User: The target is precorrin-2 dehydrogenase from unclassified Elusimicrobiota, possibly just one domain of it.

Target sequence: MYPVFLDIKGKPCLVVGGGEVAFRKTETLLKSGATQVKVVAPLLHPGFAKLGEKGQVRFFRRKFRLSDLKGAALVVCSTDSEEVNALVGEAAARSGALVNVVDRPALCNFIVPAVFRNGPLTIAVSTGGASPALAKKIRLQLEKTYGGAFAEKVEALRQLRVKMLASKAKADKQAYFRLLRQI

Starting binder: QQTLEAKIKEDKDKKSEKGNDKLFTATLKVGGRTYTFTDANKKQLAYIKILIEEIEDILKEGEPSSAELHEIIMEYYEVIKLHGAVTLKIQ

Predicted complex (target, then binder):
Amino acid sequence: MYPVFLDIKGKPCLVVGGGEVAFRKTETLLKSGATQVKVVAPLLHPGFAKLGEKGQVRFFRRKFRLSDLKGAALVVCSTDSEEVNALVGEAAARSGALVNVVDRPALCNFIVPAVFRNGPLTIAVSTGGASPALAKKIRLQLEKTYGGAFAEKVEALRQLRVKMLASKAKADKQAYFRLLRQI
Amino acid sequence: QQTLEAKIKEDKDKKSEKGNDKLFTATLKVGGRTYTFTDANKKQLAYIKILIEEIEDILKEGEPSSAELHEIIMEYYEVIKLHGAVTLKIQ
């Protein structure tokens, strides 16, 4: 696996399915900066209602159609039909999209790792499928070290770096590196 | 008003290249054309059934052109043909 952080702002994202799993995957896309999400399912989990208020998510209350894949850069699929899941996985991959069919590794060309976020800090953990439980355990250990008030230190470094780059003053450079060394 | 007429039959005299899988013929009449999938295996037939459902849903929602229906069928065929020796005849 090639480990990357993808910029999905402005990228067409498709979610096929409307259950609880599809809802949680849609939330993750939005938290990751998605601005164009299309959700297709005959029935939608009640939680989707609040996701549509900002106009970043569009809902189509119907069965999946193959044309839904046109222009999709990223596809997440979780339906109760094994045949639809297989069709989506294969067709999306052929169109050059990134596709994750939930619980079907052979139909995926990317994975979503264990993720911890704290302010501007993001940590992603993968065991390559060896142990999802270990990946979660490692993530929880990292949350203890880099959680809570640590986000304030990261934000302070951001502000000092902006100031250092703008002013080019020796004192601003010294303040940035002083804080960095104390972390 | 357009309708879809779809028929599926097992070809009892034919077997897949591996000799154990049954083969099917599926015929779709829609948009003034007849689309015949020949030598479809069970997996390909499952995709053909999804295609049939999509066309039925679209016909209930509106009046698609013959060109729109043709494009849908051909897009499915591009995926279906990867799973075996199926051929598509258009009349």
């Amino acid at each position: 696996m090639y480990p990357v952080f993808l910029d999905i702002k402005g990228k067409p994202c498709l979610v096929v399915g409307g259950g609880e799993v599809a809802f949680r995957k849609t939330e993750t896309l939005l938290k990751s900066g998605a601005t164009q999400v299309k959700v297709v399912a005959p029935l939608l989990h009640p939680g989707f209602a609040k996701l549509g208020e900002k106009g970043q998510v569009r809902f189509f209350r119907r069965k999946f159609r193959l044309s839904d894949l046109k222009g999709a850069a990223l596809v997440v699929c979780s339906t109760d039909s094994e045949e639809v899941n297989a069709l989506v996985g294969e067709a999306a991959a052929r169109s050059g999209a990134l596709v994750n069919v939930v619980d079907r590794p052979a139909l995926c060309n990317f994975i979503v790792p264990a993720v911890f976020r704290n302010g501007p800090l993001t940590i992603a953990v993968s065991t390559g499928g060896a142990s999802p439980a270990l990946a979660k355990k490692i993530r929880l250990q990292l949350e203890k070290t880099y959680g809570g008030a640590f986000a304030e230190k990261v934000e302070a470094l951001r502000q000092l770096r902006v100031k250092m780059l703008a002013s080019k003053a020796k004192a601003d450079k010294q303040a940035y590196f002083r804080l960095l060394r104390q972390i | 008003q357009q309708t879809l007429e779809a028929k599926i039959k097992e070809d009892k005299d034919k077997k897949s290249e591996k000799g154990n899988d049954k083969l099917f013929t599926a015929t779709l009449k829609v948009g003034g054309r007849t689309y015949t999938f020949t030598d479809a295996n069970k997996k390909q037939l499952a995709y053909i059934k999804i295609l049939i459902e999509e066309i039925e849903d679209i016909l209930k929602e509106g009046e698609p052109s013959s060109a729109e229906l043709h494009e849908i069928i051909m897009e499915y065929y591009e995926v279906i043909k990867l799973h075996g020796a199926v051929t598509l005849k258009i009349q």

Model: The structures and binding outcomes here are all predictions, with no affinity measurements behind them.

User: Does I50F/E61W render the binder less effective at binding the target?

Model: Yes, it is predicted to be less effective. On the binder's first helix, F50 covers the same target residues as isoleucine: E83, V84 and L87. W61 gives up glutamate's salt bridge to target R65, and new polar contacts from binder E54 and D57 apparently do not compensate. Either substitution could be responsible, so the parent sequence stays.

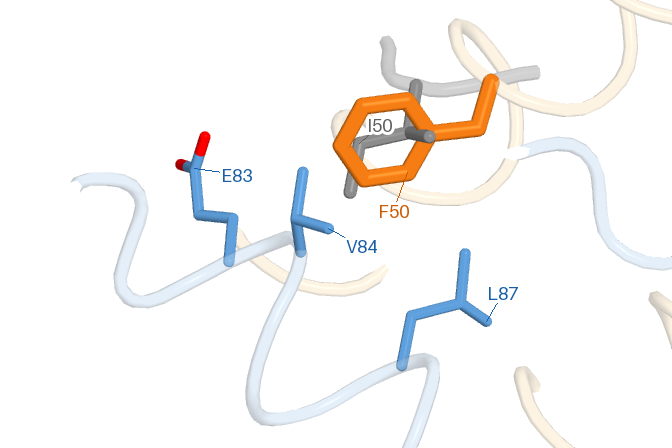
I50F beside target E83, V84 and L87, with the old side chain gray, the new one orange and target residues blue. In every panel, a dashed line is a polar contact in that particular model; the description keeps to bonds found in a majority of the models.

User: Gain, loss or no change from E10P/F24K?

Model: A predicted gain, and this mutant becomes the parent sequence. The positions lie on the binder's first and second strands, with no lasting target contact before or after. The contacts do not explain the gain, and neither substitution can be credited alone.

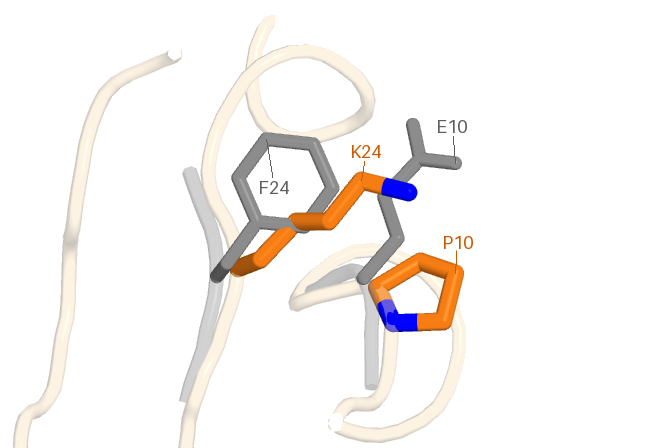
E10P/F24K, with no target residue near enough to draw.

User: Would the E75D mutant be preferred over the parent sequence for engaging the target?

Model: Yes, it is predicted to bind better, so D75 is carried forward. On the binder's second helix, both glutamate and aspartate only graze target L66 and K70. A shorter acid may sit more comfortably beside the lysine, though no new contact confirms that.

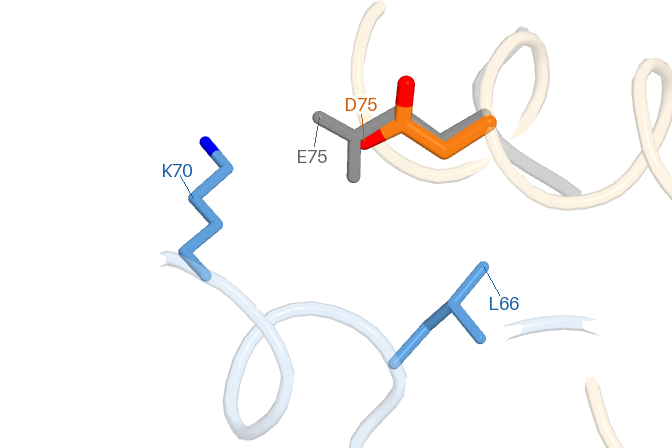
E75D near target L66 and K70.

User: Say we engineer A46S into the binder. Gain, loss, or no real change in binding?

Model: No real change is predicted. Alanine on the first helix just brushes target E83, and so does serine, whose hydroxyl finds no target partner. A46 stays.

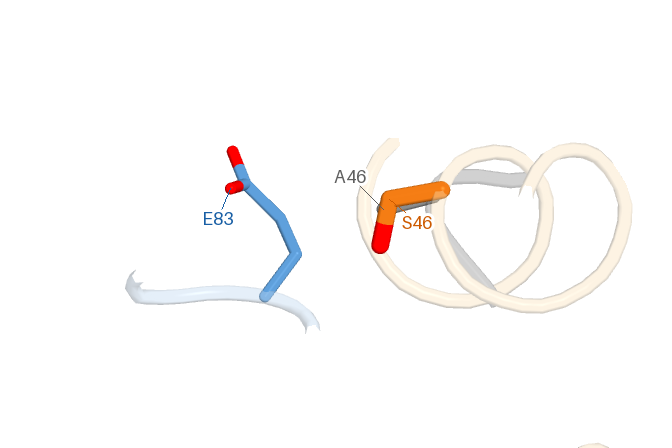
A46S next to target E83.

User: Does Y47F/H83F make the binder less effective?

Model: Yes, computed binding is weaker, and the pair is dropped. Binder Y47, on the first helix, lies against target A86, L87 and E90, hydrogen-bonding to E90 and the L87 backbone. Binder H83, on the second helix, also hydrogen-bonds to E90. The phenylalanines keep some packing but cannot make these bonds, and binder K43 loses its salt bridge to E90. Stripping that carboxylate of partners probably hurts, though each substitution's share is unknown.

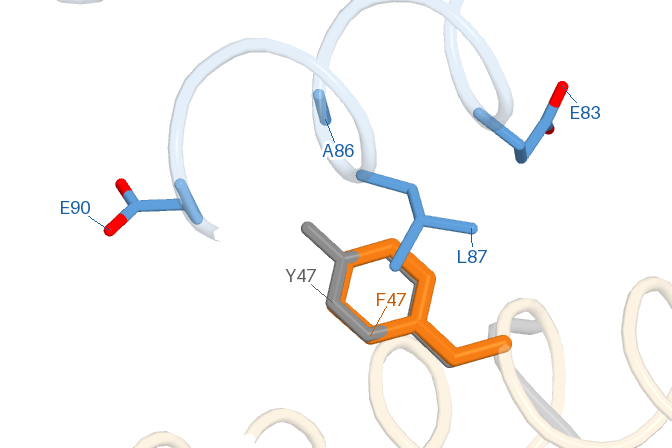
Y47F among target E83, A86, L87 and E90.

User: Gain, loss or no change from A46D?

Model: Essentially no change in predicted binding. Aspartate makes fuller contact with target E83 than alanine does, but puts like charges close together. Those effects may cancel, or the position may simply be forgiving, as serine also suggests. The parent sequence stands.

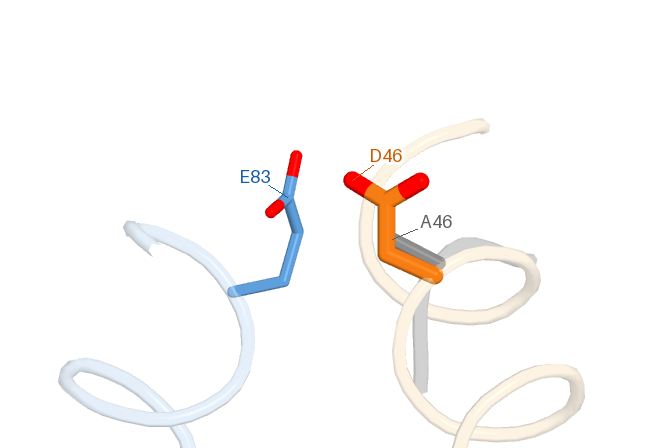
A46D next to target E83.

User: Would E54I be preferred over the parent sequence?

Model: No, neither is expected to bind better, so E54 remains. Isoleucine on the first helix still leans on target R65 but loses glutamate's hydrogen bond to the L66 backbone. Binder Y76 now bonds to that backbone, perhaps making up the difference.

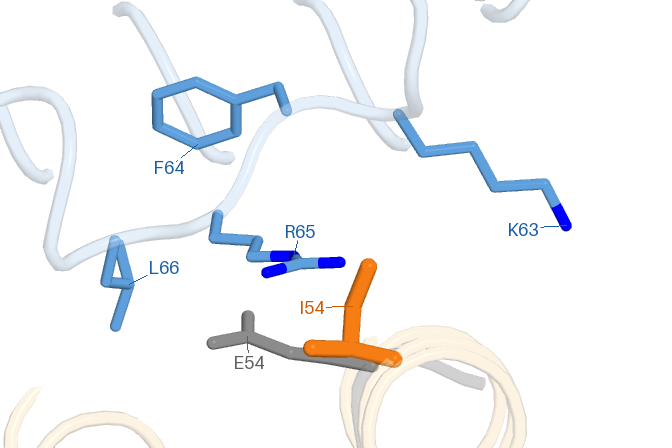
E54I beside target K63, F64, R65 and L66.

User: Say we introduce I50L. Gain, loss, or no real change?

Model: No real change in the modelled binding. Leucine rests against target E83, V84 and L87 just as isoleucine does, suggesting that this largely nonpolar patch accepts either shape. I50 is kept.

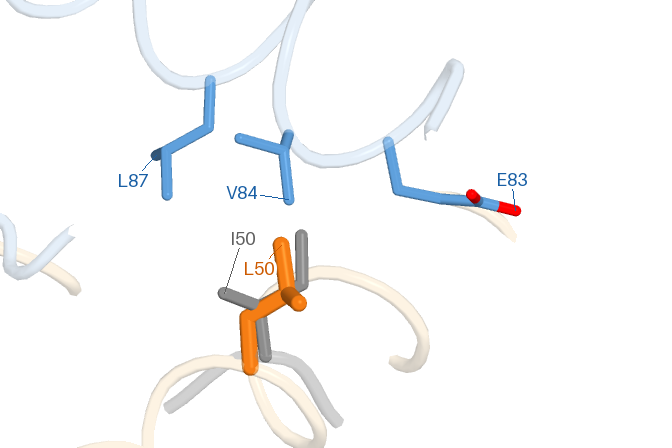
I50L against target E83, V84 and L87.

User: Does Y47S leave the binder less effective?

Model: Yes, far less effective by prediction, and it is discarded. Serine scarcely reaches target L87, losing both the ring's packing against A86, L87 and E90 and tyrosine's hydrogen bonds. Binder V79 also loses contact with L87. So small a side chain probably leaves a gap in the middle of the interface.

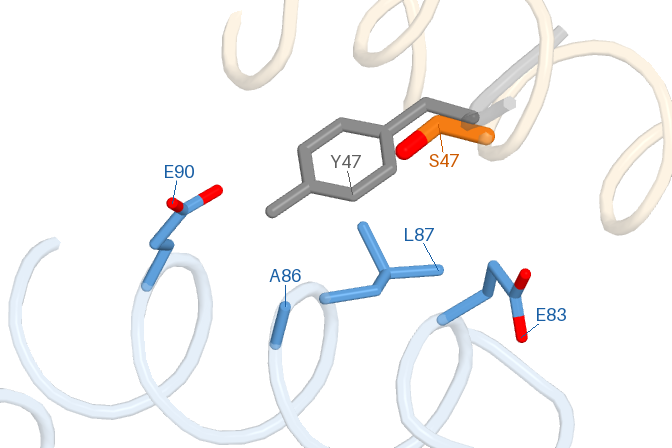
Y47S with target E83, A86, L87 and E90.

User: Gain, loss or no change from E53D?

Model: No appreciable change is computed. The shorter acid on the first helix still forms the salt bridge to target K63, a loop lysine that is presumably flexible enough to meet either. E53 stays.

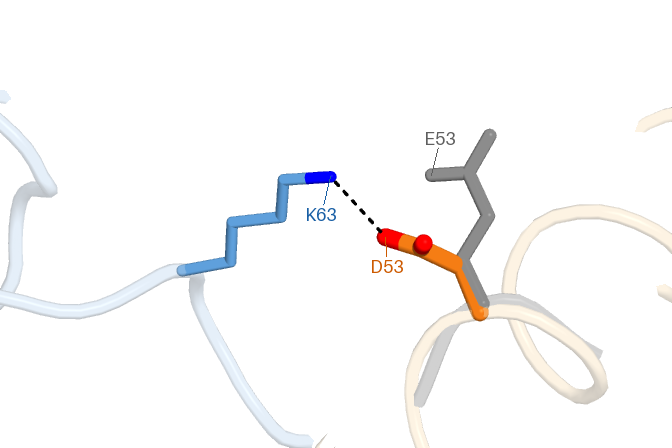
E53D with target K63.

User: Would E71D be preferred over the parent sequence?

Model: No, they are predicted to bind about equally, and E71 is retained. Here, on the second helix, shortening the acid breaks the salt bridge to target K70 and leaves no persistent contact. That bridge seems to contribute little, as is common for ion pairs exposed to water.

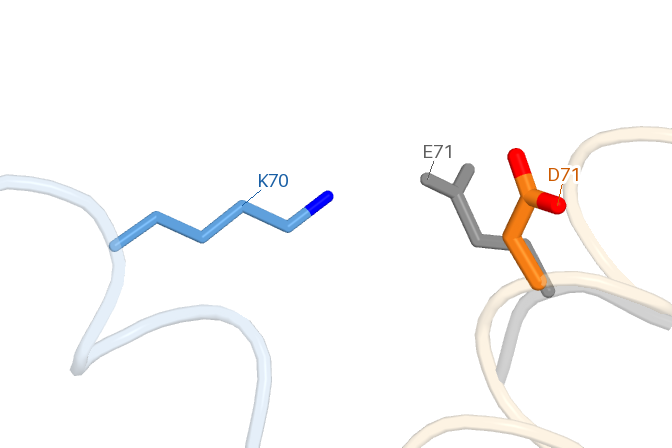
E71D and target K70.

User: Say we put H83N into the binder. Gain, loss, or no real change?

Model: A gain in predicted binding, making this the new parent sequence. Asparagine preserves histidine's hydrogen bond to target E90. Nearby, binder Y47 adds a hydrogen bond to the target's A86 backbone and binder A46 settles against target E83, while binder I58 leaves target R65. The compact amide may let the helices seat better, although similar neighboring contacts appear with A46D without any gain.

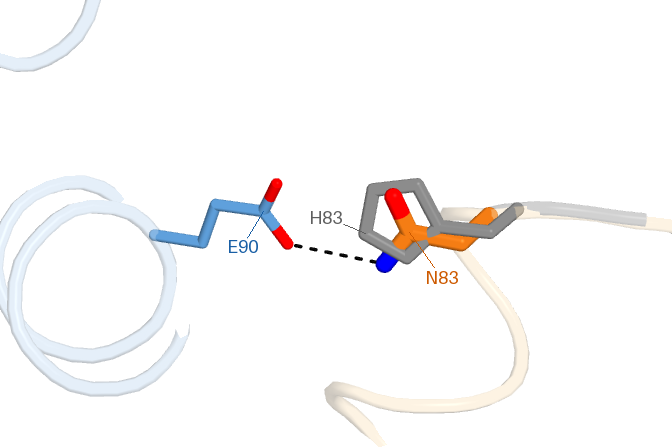
Binder H83N with target E90.

User: Does Y47W render the binder less effective?

Model: Yes, predicted binding is much weaker, so Y47 stays. Tryptophan loses tyrosine's hydrogen bonds to target A86, L87 and E90, and lodges against F64, L66, L87 and A91. The binder shifts on the target, pulling its I50 away from E83, V84 and L87. Since serine also fares badly, the site appears to need tyrosine's particular size and hydroxyl placement.

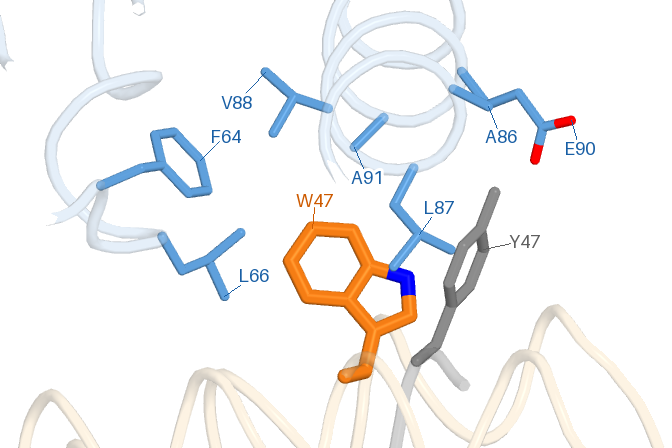
Y47W among target F64, L66, A86, L87, V88, E90 and A91.

User: Gain, loss or no change from D75W?

Model: A predicted loss, so D75 is kept. Where aspartate only skims target L66 and K70, tryptophan presses against L66, S67, L69 and K70. More contact does not help here: the ring may crowd this stretch, and it removes a negative charge near the lysine. With aspartate also ahead of glutamate, a small side chain seems to suit the position.

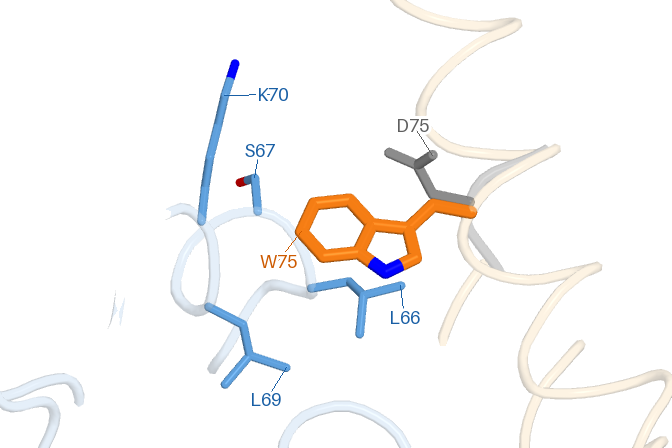
D75W against target L66, S67, L69 and K70.

User: Would K15H be preferred over the parent sequence?

Model: No, neither is predicted to bind better. This binder loop position has no sustained target contact as lysine or histidine, and K15 remains.

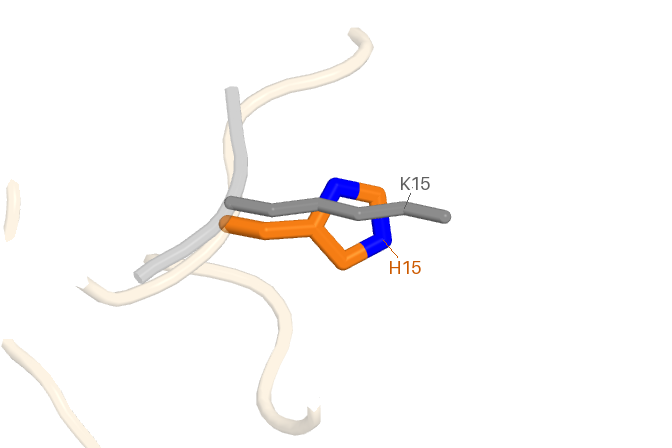
K15H, with no target residue close enough to show.

User: Which design is best overall, and what does this target want from a binder?

Model: The best carries E10P/F24K/E75D/H83N. It is predicted to bind far better than the starting binder, with a confidently modelled interface.

Final binder: QQTLEAKIKPDKDKKSEKGNDKLKTATLKVGGRTYTFTDANKKQLAYIKILIEEIEDILKEGEPSSAELHEIIMDYYEVIKLNGAVTLKIQ

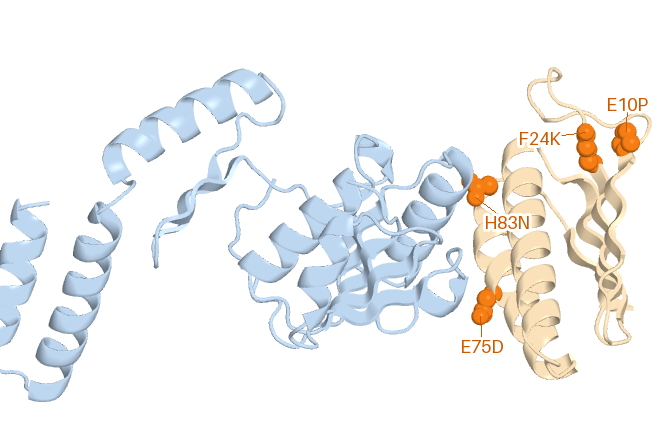
The final complex, with the target pale blue, the binder pale orange and side chains that differ from the start as orange spheres.

The predictions favor two binder helices that cover the nonpolar patch around target L87 and give neighboring E90 polar partners. Binder position 47 does both jobs and wants tyrosine. Position 50 takes isoleucine or leucine, while binder Y76 and V79, never varied, extend the cover to target L66 and A91. Binder K43 pairs with E90, and binder position 83 hydrogen-bonds to it, with asparagine favored over histidine.

Around this core, binder acids meet target bases: E53 with K63, E61 with R65, E71 with K70 and E78 with R94. Positions 53 and 71 tolerate aspartate, position 75 prefers it, and positions 46 and 54 accept the replacements tried. Binder P10 and K24 are favored together, for reasons the interface does not reveal.

The predictions argue against serine or tryptophan at binder position 47, tryptophan at 75, and the combinations I50F/E61W and Y47F/H83F, both of which trade polar contacts for aromatic surface.